# Antibody recognition of an arginine-rich helix and loop on SdhE

The surface covered here lies near the start of the target chain: a helix with an exposed tryptophan and many arginines, then a short loop and the opening of the next helix. It offers one broad aromatic patch, plenty of positive charge and a few scattered acids. The target is the FAD assembly factor SdhE from *Guyparkeria*, and the binder is an antibody Fv with a heavy chain (HC) and a light chain (LC). Every structure and every binding outcome below was computed, not measured.

Target sequence: MFEDERRARLRWRCRRGLRELDLLLGPFAERQLPVLAPDELDTLDRLLTAADQDLQSWFLGRERPSDDSLADLVERIRQQARSSE

Starting Fv, the first baseline: VH: QVQLQQSAAELARPGASVKMSCKASGYTFTEIAVHWIKQRPGQGLEWIGYIFPAGDDIEYNQKFRDKTTLTADKSSSTAYMQLSSLTSEDSAVYYCARDTENYPGFPYWGQGTLVTVSA VL: QAVVTQESALTTSPGETVTLTCRSSTGLVANSQTVNWVQEKPDHLFTGLIGGTSNRIPGVPARFSGSLIGDKAALTITGAQTEDEAIYFCALTTSDGHVFGGGTKLTVL

In silico complex, binder last:
Amino acid sequence: MFEDERRARLRWRCRRGLRELDLLLGPFAERQLPVLAPDELDTLDRLLTAADQDLQSWFLGRERPSDDSLADLVERIRQQARSSE
Amino acid sequence: QVQLQQSAAELARPGASVKMSCKASGYTFTEIAVHWIKQRPGQGLEWIGYIFPAGDDIEYNQKFRDKTTLTADKSSSTAYMQLSSLTSEDSAVYYCARDTENYPGFPYWGQGTLVTVSA
Amino acid sequence: QAVVTQESALTTSPGETVTLTCRSSTGLVANSQTVNWVQEKPDHLFTGLIGGTSNRIPGVPARFSGSLIGDKAALTITGAQTEDEAIYFCALTTSDGHVFGGGTKLTVL
């Protein structure tokens, strides 16, 4: 129940209201979020606190997060978008 | 069988407050946002705001921030909207509508609650 | 706040393809905005058709599709039917919320 609520809140926070972000984060929230481990949920939580401009720069590959865990998660999201069509 | 059942019509005087309800069924209430939308007679639709029931994440259209209060009761799967300091401009039909899980949208709507404000 | 513009009325015939458009004063592409489509039938019966610009809501007939054509969102009805006579609203989604257009009354003769 508590964990289900946390995943629901994170799925909601994946919706940014910007087309390019939603096209990446939506499929990730649908396919990957349900099976993330607790430490991966912690990383996602931190990622979703970032401003939309930062998220756009990272997902477009123009910049890389300085935090290695955030960078790994960004790359995982980008890989999911490429492989899911 | 997603259903959003709204409370009965309200007749109120200027300056009063009304609180209406939207009871959700057929899905997990805490996992999807509920939106509120205003429709005045012969006019289009205005988005008022949403509430995401888990943790009461709430967003208002700035036009309505001082007019409306959104709440939810997770145990009864019911969203509420209160309108305060009523004027004739508040006479309208008010809808609740459920969002989708992973992209924006308004797939399911309640039947509406008519609010009439008259002296 | 963005102004969302739709045709006020359109007329089509059963079996024809009709396209309704939705334009944002701030620019859909430039501002990464999405558009949702909602149908209003008589007695204030509202249902969603399209979310996230192109995702057909489950249960919506396949003749309805959403797309982006240039800087306009489009709702296309391929093979219109008499029961498609309704008012169609687009709703712009931004990071700050939603803005509805004025609605298009579609007549099917």

Residues are numbered sequentially along each chain, not by an antibody scheme. Binder residues carry the label HC or LC; all others belong to the target.

In the starting model, HC A33, Y50 and F52 packed around W12, with F52 also reaching A8 and R9. HC D99 formed a salt bridge with R15, and HC K74 formed one with E5. On the light chain, S32 and T34 lay against L18 and R19.

## 1. HC E31->D, HC T100->G and LC T94->Y

This variant was predicted to bind worse than the baseline, which stayed unchanged. In the baseline, HC E31 packed on A8, the backbone of HC T100 hydrogen-bonded to R15, and LC T94 only grazed G17. The model gave the variant no dependable pose, so its new contacts cannot be read. Glycine may have loosened the loop at HC 100, but the three edits came together and none can be singled out.

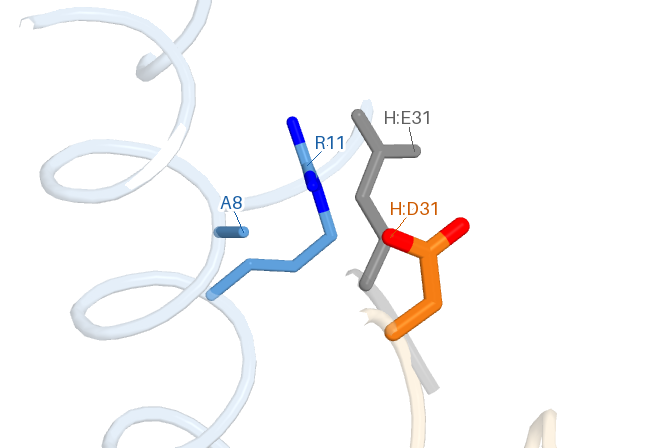
Close-up of HC E31->D near A8 and R11, with the old side chain in gray, the new one in orange and the target's residues in blue. The close-ups each come from a single predicted structure, whose polar contacts are dashed; the description keeps to bonds found in a majority of the models.

## 2. HC A54->W, HC P104->E and LC S32->K

This variant ranked far lower, and the baseline was kept. HC A54 had packed on E5, and HC P104 had lain at the edge of R15 and D22. LC S32 had packed on L18, hydrogen-bonded to E20 and shared a backbone-to-backbone hydrogen bond with R19. No reliable placement emerged for the replacements. Tryptophan is much larger than alanine and may not have fitted beside E5, though the other edits could equally be to blame.

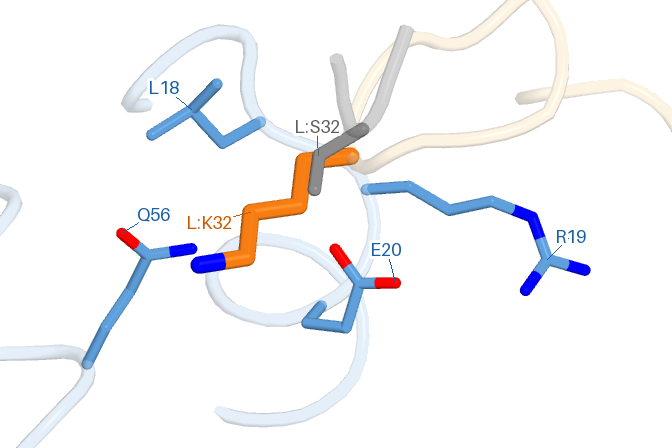
Close-up of LC S32->K, laid onto the earlier design's pose, with L18, R19, E20 and Q56.

## 3. LC T34->E

On its own, this edit left predicted binding about the same, and it was not carried forward. LC T34 had packed on R19. Glutamate kept that packing and added a salt bridge to R19, but it also brought a negative charge close to D22. Attraction to the arginine may have been offset by repulsion from the aspartate.

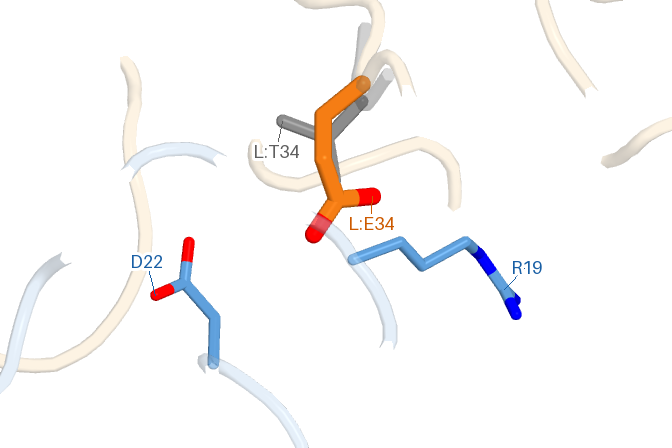
Close-up of LC T34->E with R19 and D22.

## 4. HC N102->F

The modelled interface neither improved nor deteriorated appreciably, so the baseline stood. HC N102 had packed on E30; phenylalanine spread over R11, A29 and E30. Elsewhere, LC L68 came to pack on R19, while LC S32 lost its packing on L18 and its hydrogen bond to E20. The larger side chain's added contact was probably balanced by those light-chain losses.

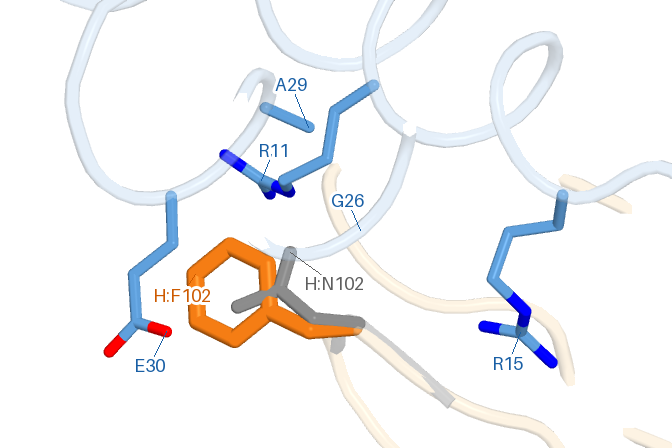
Close-up of HC N102->F with R11, R15, G26, A29 and E30.

## 5. HC E31->D

Tested alone, this edit ranked level with the baseline and was set aside. HC E31 had packed on A8, whereas the aspartate scarcely reached it, as expected of a shorter side chain. The prediction was little affected, which suggests that this contact contributed little.

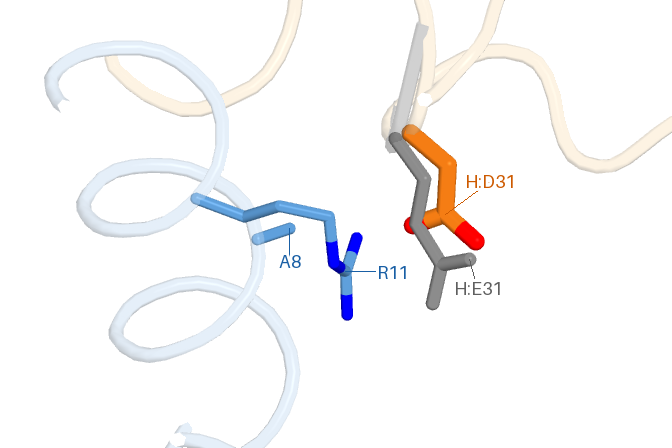
Close-up of HC E31->D with A8 and R11.

## 6. HC Y50->F, HC F52->Y and HC G105->R

Together these edits were predicted to diminish binding severely, and the baseline was retained. HC Y50 and F52 had both packed on W12, F52 also covering A8 and R9, while HC G105 had skirted R15. The variant could not be placed with confidence. An arginine at HC 105 would bring like charge towards R15, a possible cause, but the changes around W12 were made at the same time.

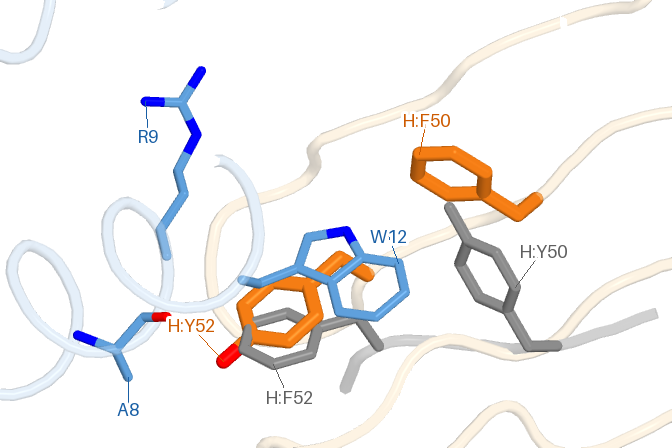
Close-up of HC Y50->F and HC F52->Y with A8, R9 and W12.

## 7. HC A33->T, HC N102->K and LC T93->H

This variant also ranked far below the baseline, which remained in place. HC A33 had packed on W12, HC N102 on E30, and LC T93 had made only marginal contact with G17. With no trustworthy pose, the fate of those contacts is unknown. Threonine is bulkier and more polar than alanine, which may have disturbed the packing on W12, but the effect cannot be assigned to any one edit.

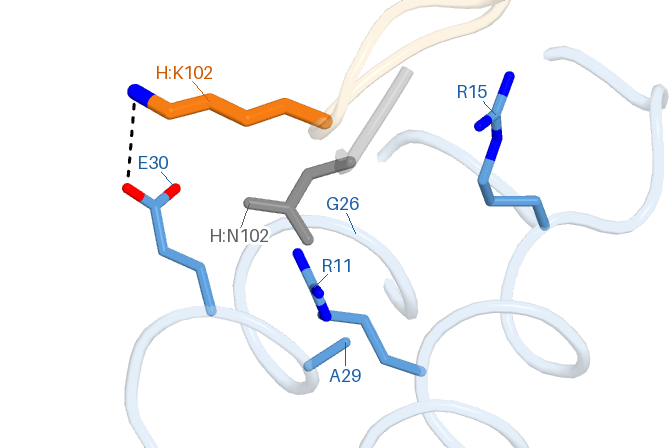
Close-up of HC N102->K with R11, R15, G26, A29 and E30.

## 8. HC N102->E, LC Q33->Y and LC S95->G

This variant was predicted to bind better, and all three edits entered the new baseline. HC E102 left E30 and came to the margin of R15. LC Y33 packed on L18, and its backbone hydrogen-bonded to R19, where glutamine had made only slight contact. LC G95 touched little beyond D52. Elsewhere, HC Y50 gained a hydrogen bond to W12, and HC D57 packed on R9 and formed a salt bridge with R13. The packing of HC E31 on A8 disappeared, as did LC S32's contacts with L18 and E20. The new charge pair at R13 may have helped, but the share of each edit is unknown.

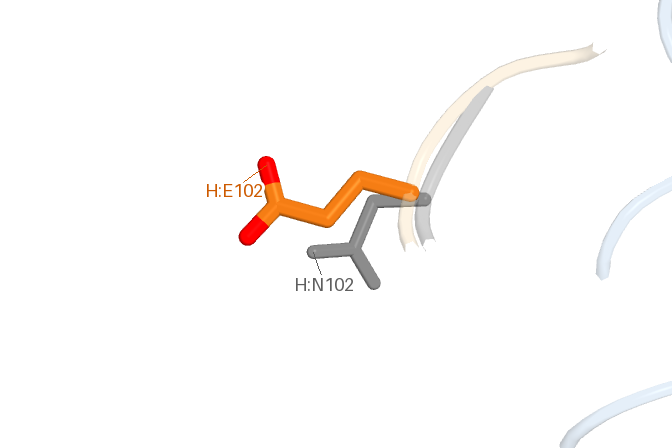
Close-up of HC N102->E, with the old binder laid onto the new pose and no target residue close enough to be drawn.

## 9. LC T34->E

Against the new baseline, this edit again made no clear difference to predicted binding, and threonine was kept. The side chain of LC T34 had hydrogen-bonded to the backbone of G17. Glutamate instead packed on R19 and formed a salt bridge with it, and LC T53 gained a hydrogen bond to the same arginine. Meanwhile, HC E59 lost a salt bridge with R13. One charge pair seems to have been exchanged for another.

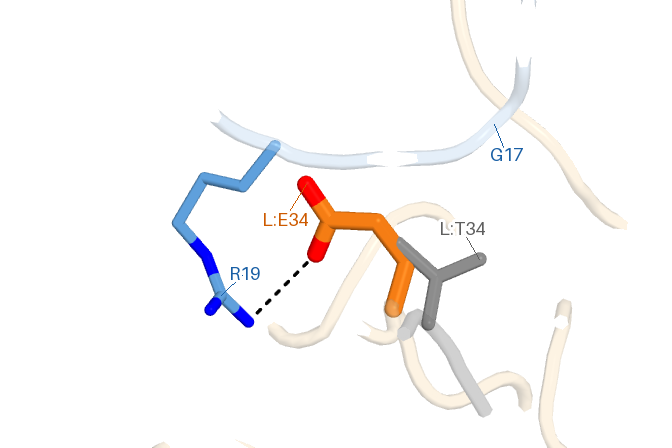
Close-up of LC T34->E with G17 and R19.

## 10. HC F52->K

This single edit sent the variant far down the ranking, and the baseline was unchanged. HC F52 had packed on A8, R9 and W12. Its replacement had no dependable pose. Lysine gives up the aromatic ring and adds positive charge beside R9, a poor exchange on such a basic surface.

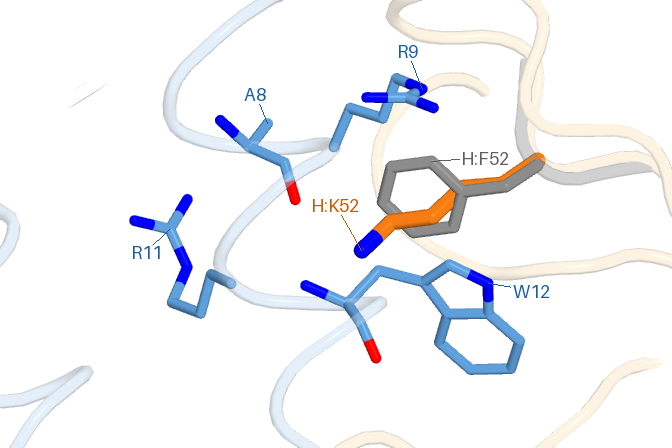
Close-up of HC F52->K, laid onto the earlier design's pose, with A8, R9, R11 and W12.

## 11. HC D99->G

Here too the modelled interface deteriorated greatly, and aspartate stayed in the baseline. HC D99 had packed on W12 and formed a salt bridge with R15. Glycine has no side chain with which to do either, and the model found no confident arrangement for the variant. The loss of a negative charge opposite R15 is the likeliest reason.

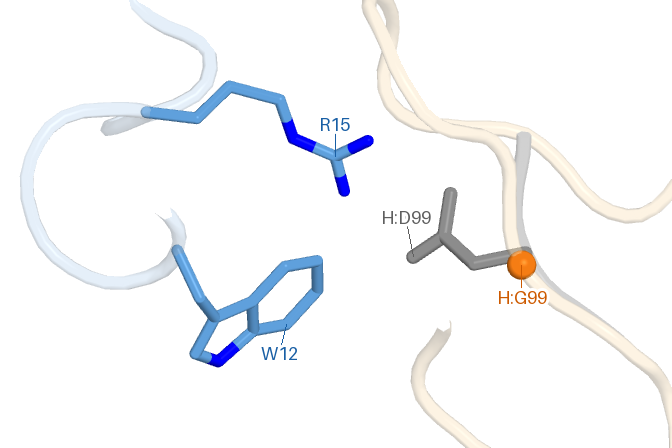
Close-up of HC D99->G, laid onto the earlier design's pose, with W12 and R15.

## 12. HC F52->V

This variant was predicted to bind far worse, leaving the baseline as it was. Phenylalanine had covered A8, R9 and W12; with valine, the pose was no longer reliable. Valine is also hydrophobic, but smaller and not aromatic. Greasiness alone therefore appears insufficient here, and the breadth of the ring probably matters.

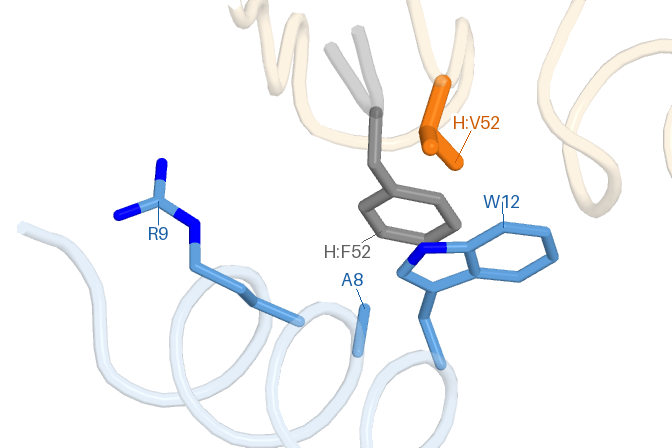
Close-up of HC F52->V with A8, R9 and W12.

## 13. HC T100->S, LC Y33->Q and LC T93->V

The combination ranked about even with the baseline and was not adopted. HC S100 preserved the backbone hydrogen bond to R15. LC Q33 merely brushed L18 and lost the backbone hydrogen bond to R19 that Y33 had made. In compensation, LC V93 packed on G17, and LC S32 regained a hydrogen bond to E20. These gains may have covered the loss at LC 33.

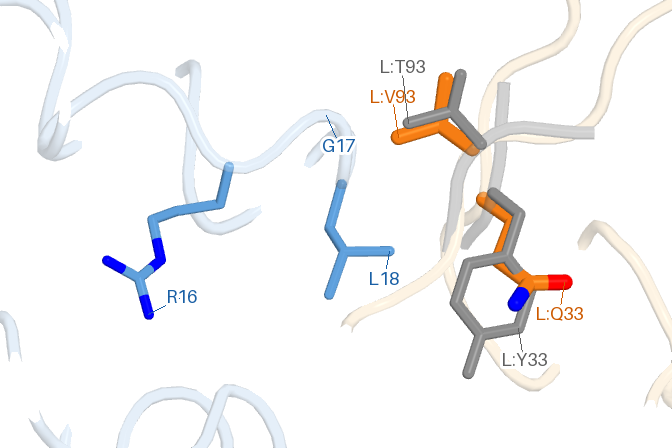
Close-up of LC Y33->Q and LC T93->V with R16, G17 and L18.

## 14. HC I32->H, HC E102->T and LC S32->G

Predicted binding held steady, and none of these edits was carried forward. HC 32 had no lasting target contact before or after. HC 102 stayed at the fringe of R15, and LC G32 kept the backbone-to-backbone hydrogen bond with R19. HC T100 gained a hydrogen bond to R15. So little contact changed that a level result is unsurprising.

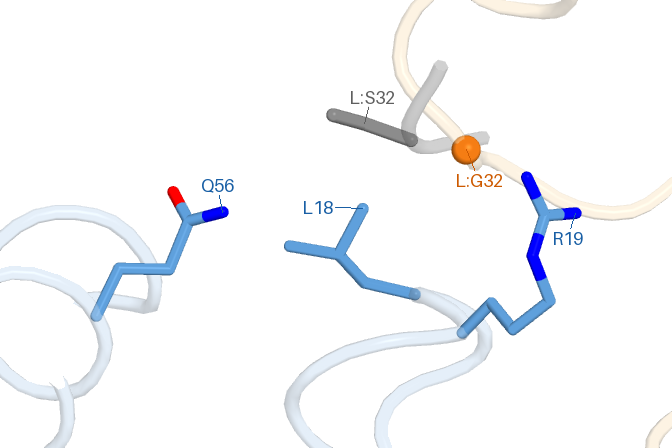
Close-up of LC S32->G with L18, R19 and Q56.

## 15. HC A54->I, HC D99->T and LC Y33->S

This variant was predicted to bind far worse, and the baseline was kept. HC A54 had packed on E5, HC D99 had paired with R15 and packed on W12, and LC Y33 had packed on L18. No steady pose was found for the edited Fv. Threonine cannot supply the negative charge that faced R15, a probable contributor, although the other two edits may have added to the damage.

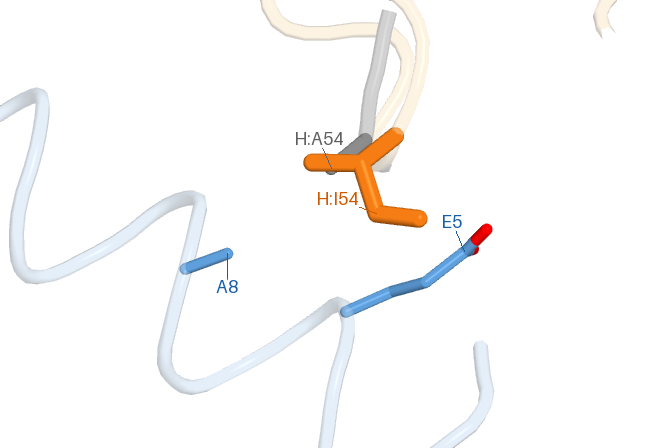
Close-up of HC A54->I, laid onto the earlier design's pose, with E5 and A8.

## 16. LC S32->G

Made alone, this edit was predicted to boost binding, and glycine joined the baseline. The listed contact was the same before and after: a backbone-to-backbone hydrogen bond with R19, which needs no side chain. The contacts therefore show that glycine was tolerated, but not why it ranked higher.

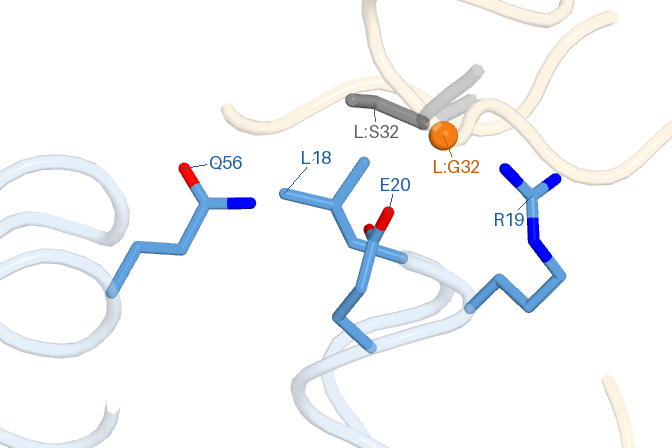
Close-up of LC S32->G with L18, R19, E20 and Q56.

## 17. LC T34->E

This time the edit was predicted to bind far better, and glutamate entered the baseline. The backbone-to-backbone hydrogen bond between LC 34 and G17 persisted. The threonine side chain's hydrogen bond to the backbone of G17 gave way to glutamate packing on G17. These contacts do not explain so large a gain. The previous baseline, where the same edit was neutral, differed only in having serine at LC 32, so the benefit may depend on glycine next door.

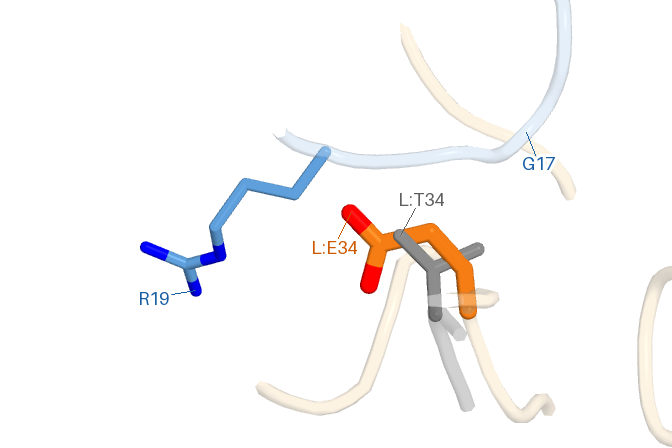
Close-up of LC T34->E with G17 and R19.

## 18. HC Y103->A

The last variant ranked about the same as the baseline, and tyrosine was retained. The backbone of HC Y103 had hydrogen-bonded to R15, while A103 hardly met it. The backbone of HC E102 took up a hydrogen bond to R15 as that of HC T100 let one go. The loop may simply have shared out its contacts with R15 differently.

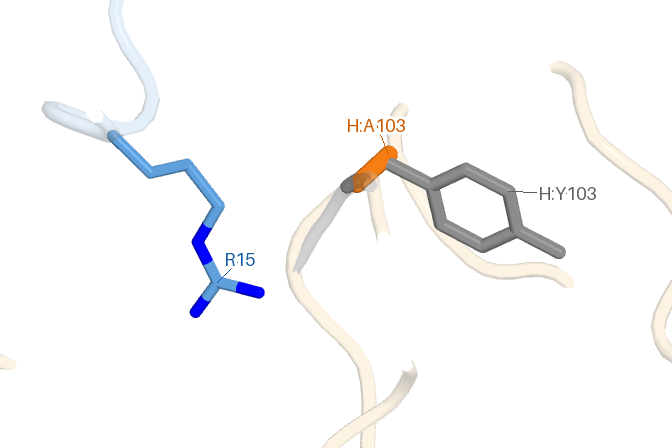
Close-up of HC Y103->A with R15.

## The final design

The best design overall was the variant with LC T34->E made on the LC G32 baseline. It differs from the start by HC N102->E and LC S32->G, Q33->Y, T34->E and S95->G, and it was predicted to bind far better than the starting Fv.

Final Fv: VH: QVQLQQSAAELARPGASVKMSCKASGYTFTEIAVHWIKQRPGQGLEWIGYIFPAGDDIEYNQKFRDKTTLTADKSSSTAYMQLSSLTSEDSAVYYCARDTEEYPGFPYWGQGTLVTVSA VL: QAVVTQESALTTSPGETVTLTCRSSTGLVANGYEVNWVQEKPDHLFTGLIGGTSNRIPGVPARFSGSLIGDKAALTITGAQTEDEAIYFCALTTGDGHVFGGGTKLTVL

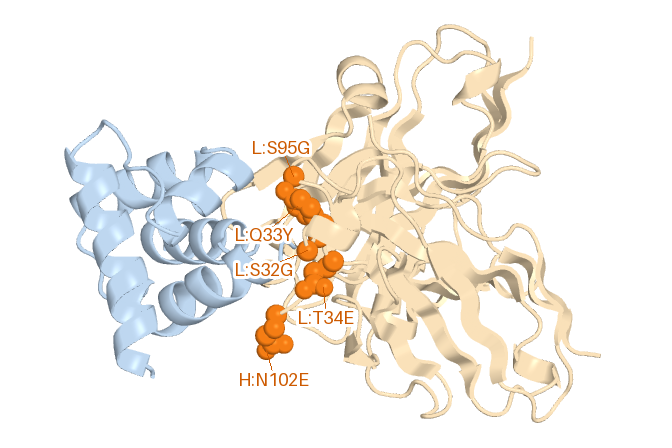
The whole final complex, with the target in pale blue, the binder in pale orange and the side chains that differ from the start as orange spheres.

## What this target wants from a binder

The predictions favor a broad aromatic side chain at HC 52, lying over A8, R9 and W12. Phenylalanine served; lysine and valine, each tested alone, were both far worse. Tyrosine there failed only in company, so it remains unjudged.

They also favor a negative charge at HC 99, facing R15. Glycine alone was far worse, and threonine failed within a combination. In the final model, HC D57 and E59 likewise pair with R13, and HC K74 pairs with E5, though none of these three was edited.

Small side chains at HC 33 and HC 54 suit the packing on W12 and E5. Larger ones appeared only in failed combinations, so caution is wiser than a firm rule.

On the light chain, glycine at 32 with glutamate at 34 was the favored pairing beside G17 and R19. Glutamate gave no clear gain while serine held position 32. Tyrosine at LC 33 packs on L18 and D52 in the final model, but its separate value is unproven.

HC 31, 102 and 103 tolerated single edits, so they look like places to explore. What to avoid is losing the ring at HC 52 or the acid at HC 99, and adding positive charge against the arginines without a clear acidic partner.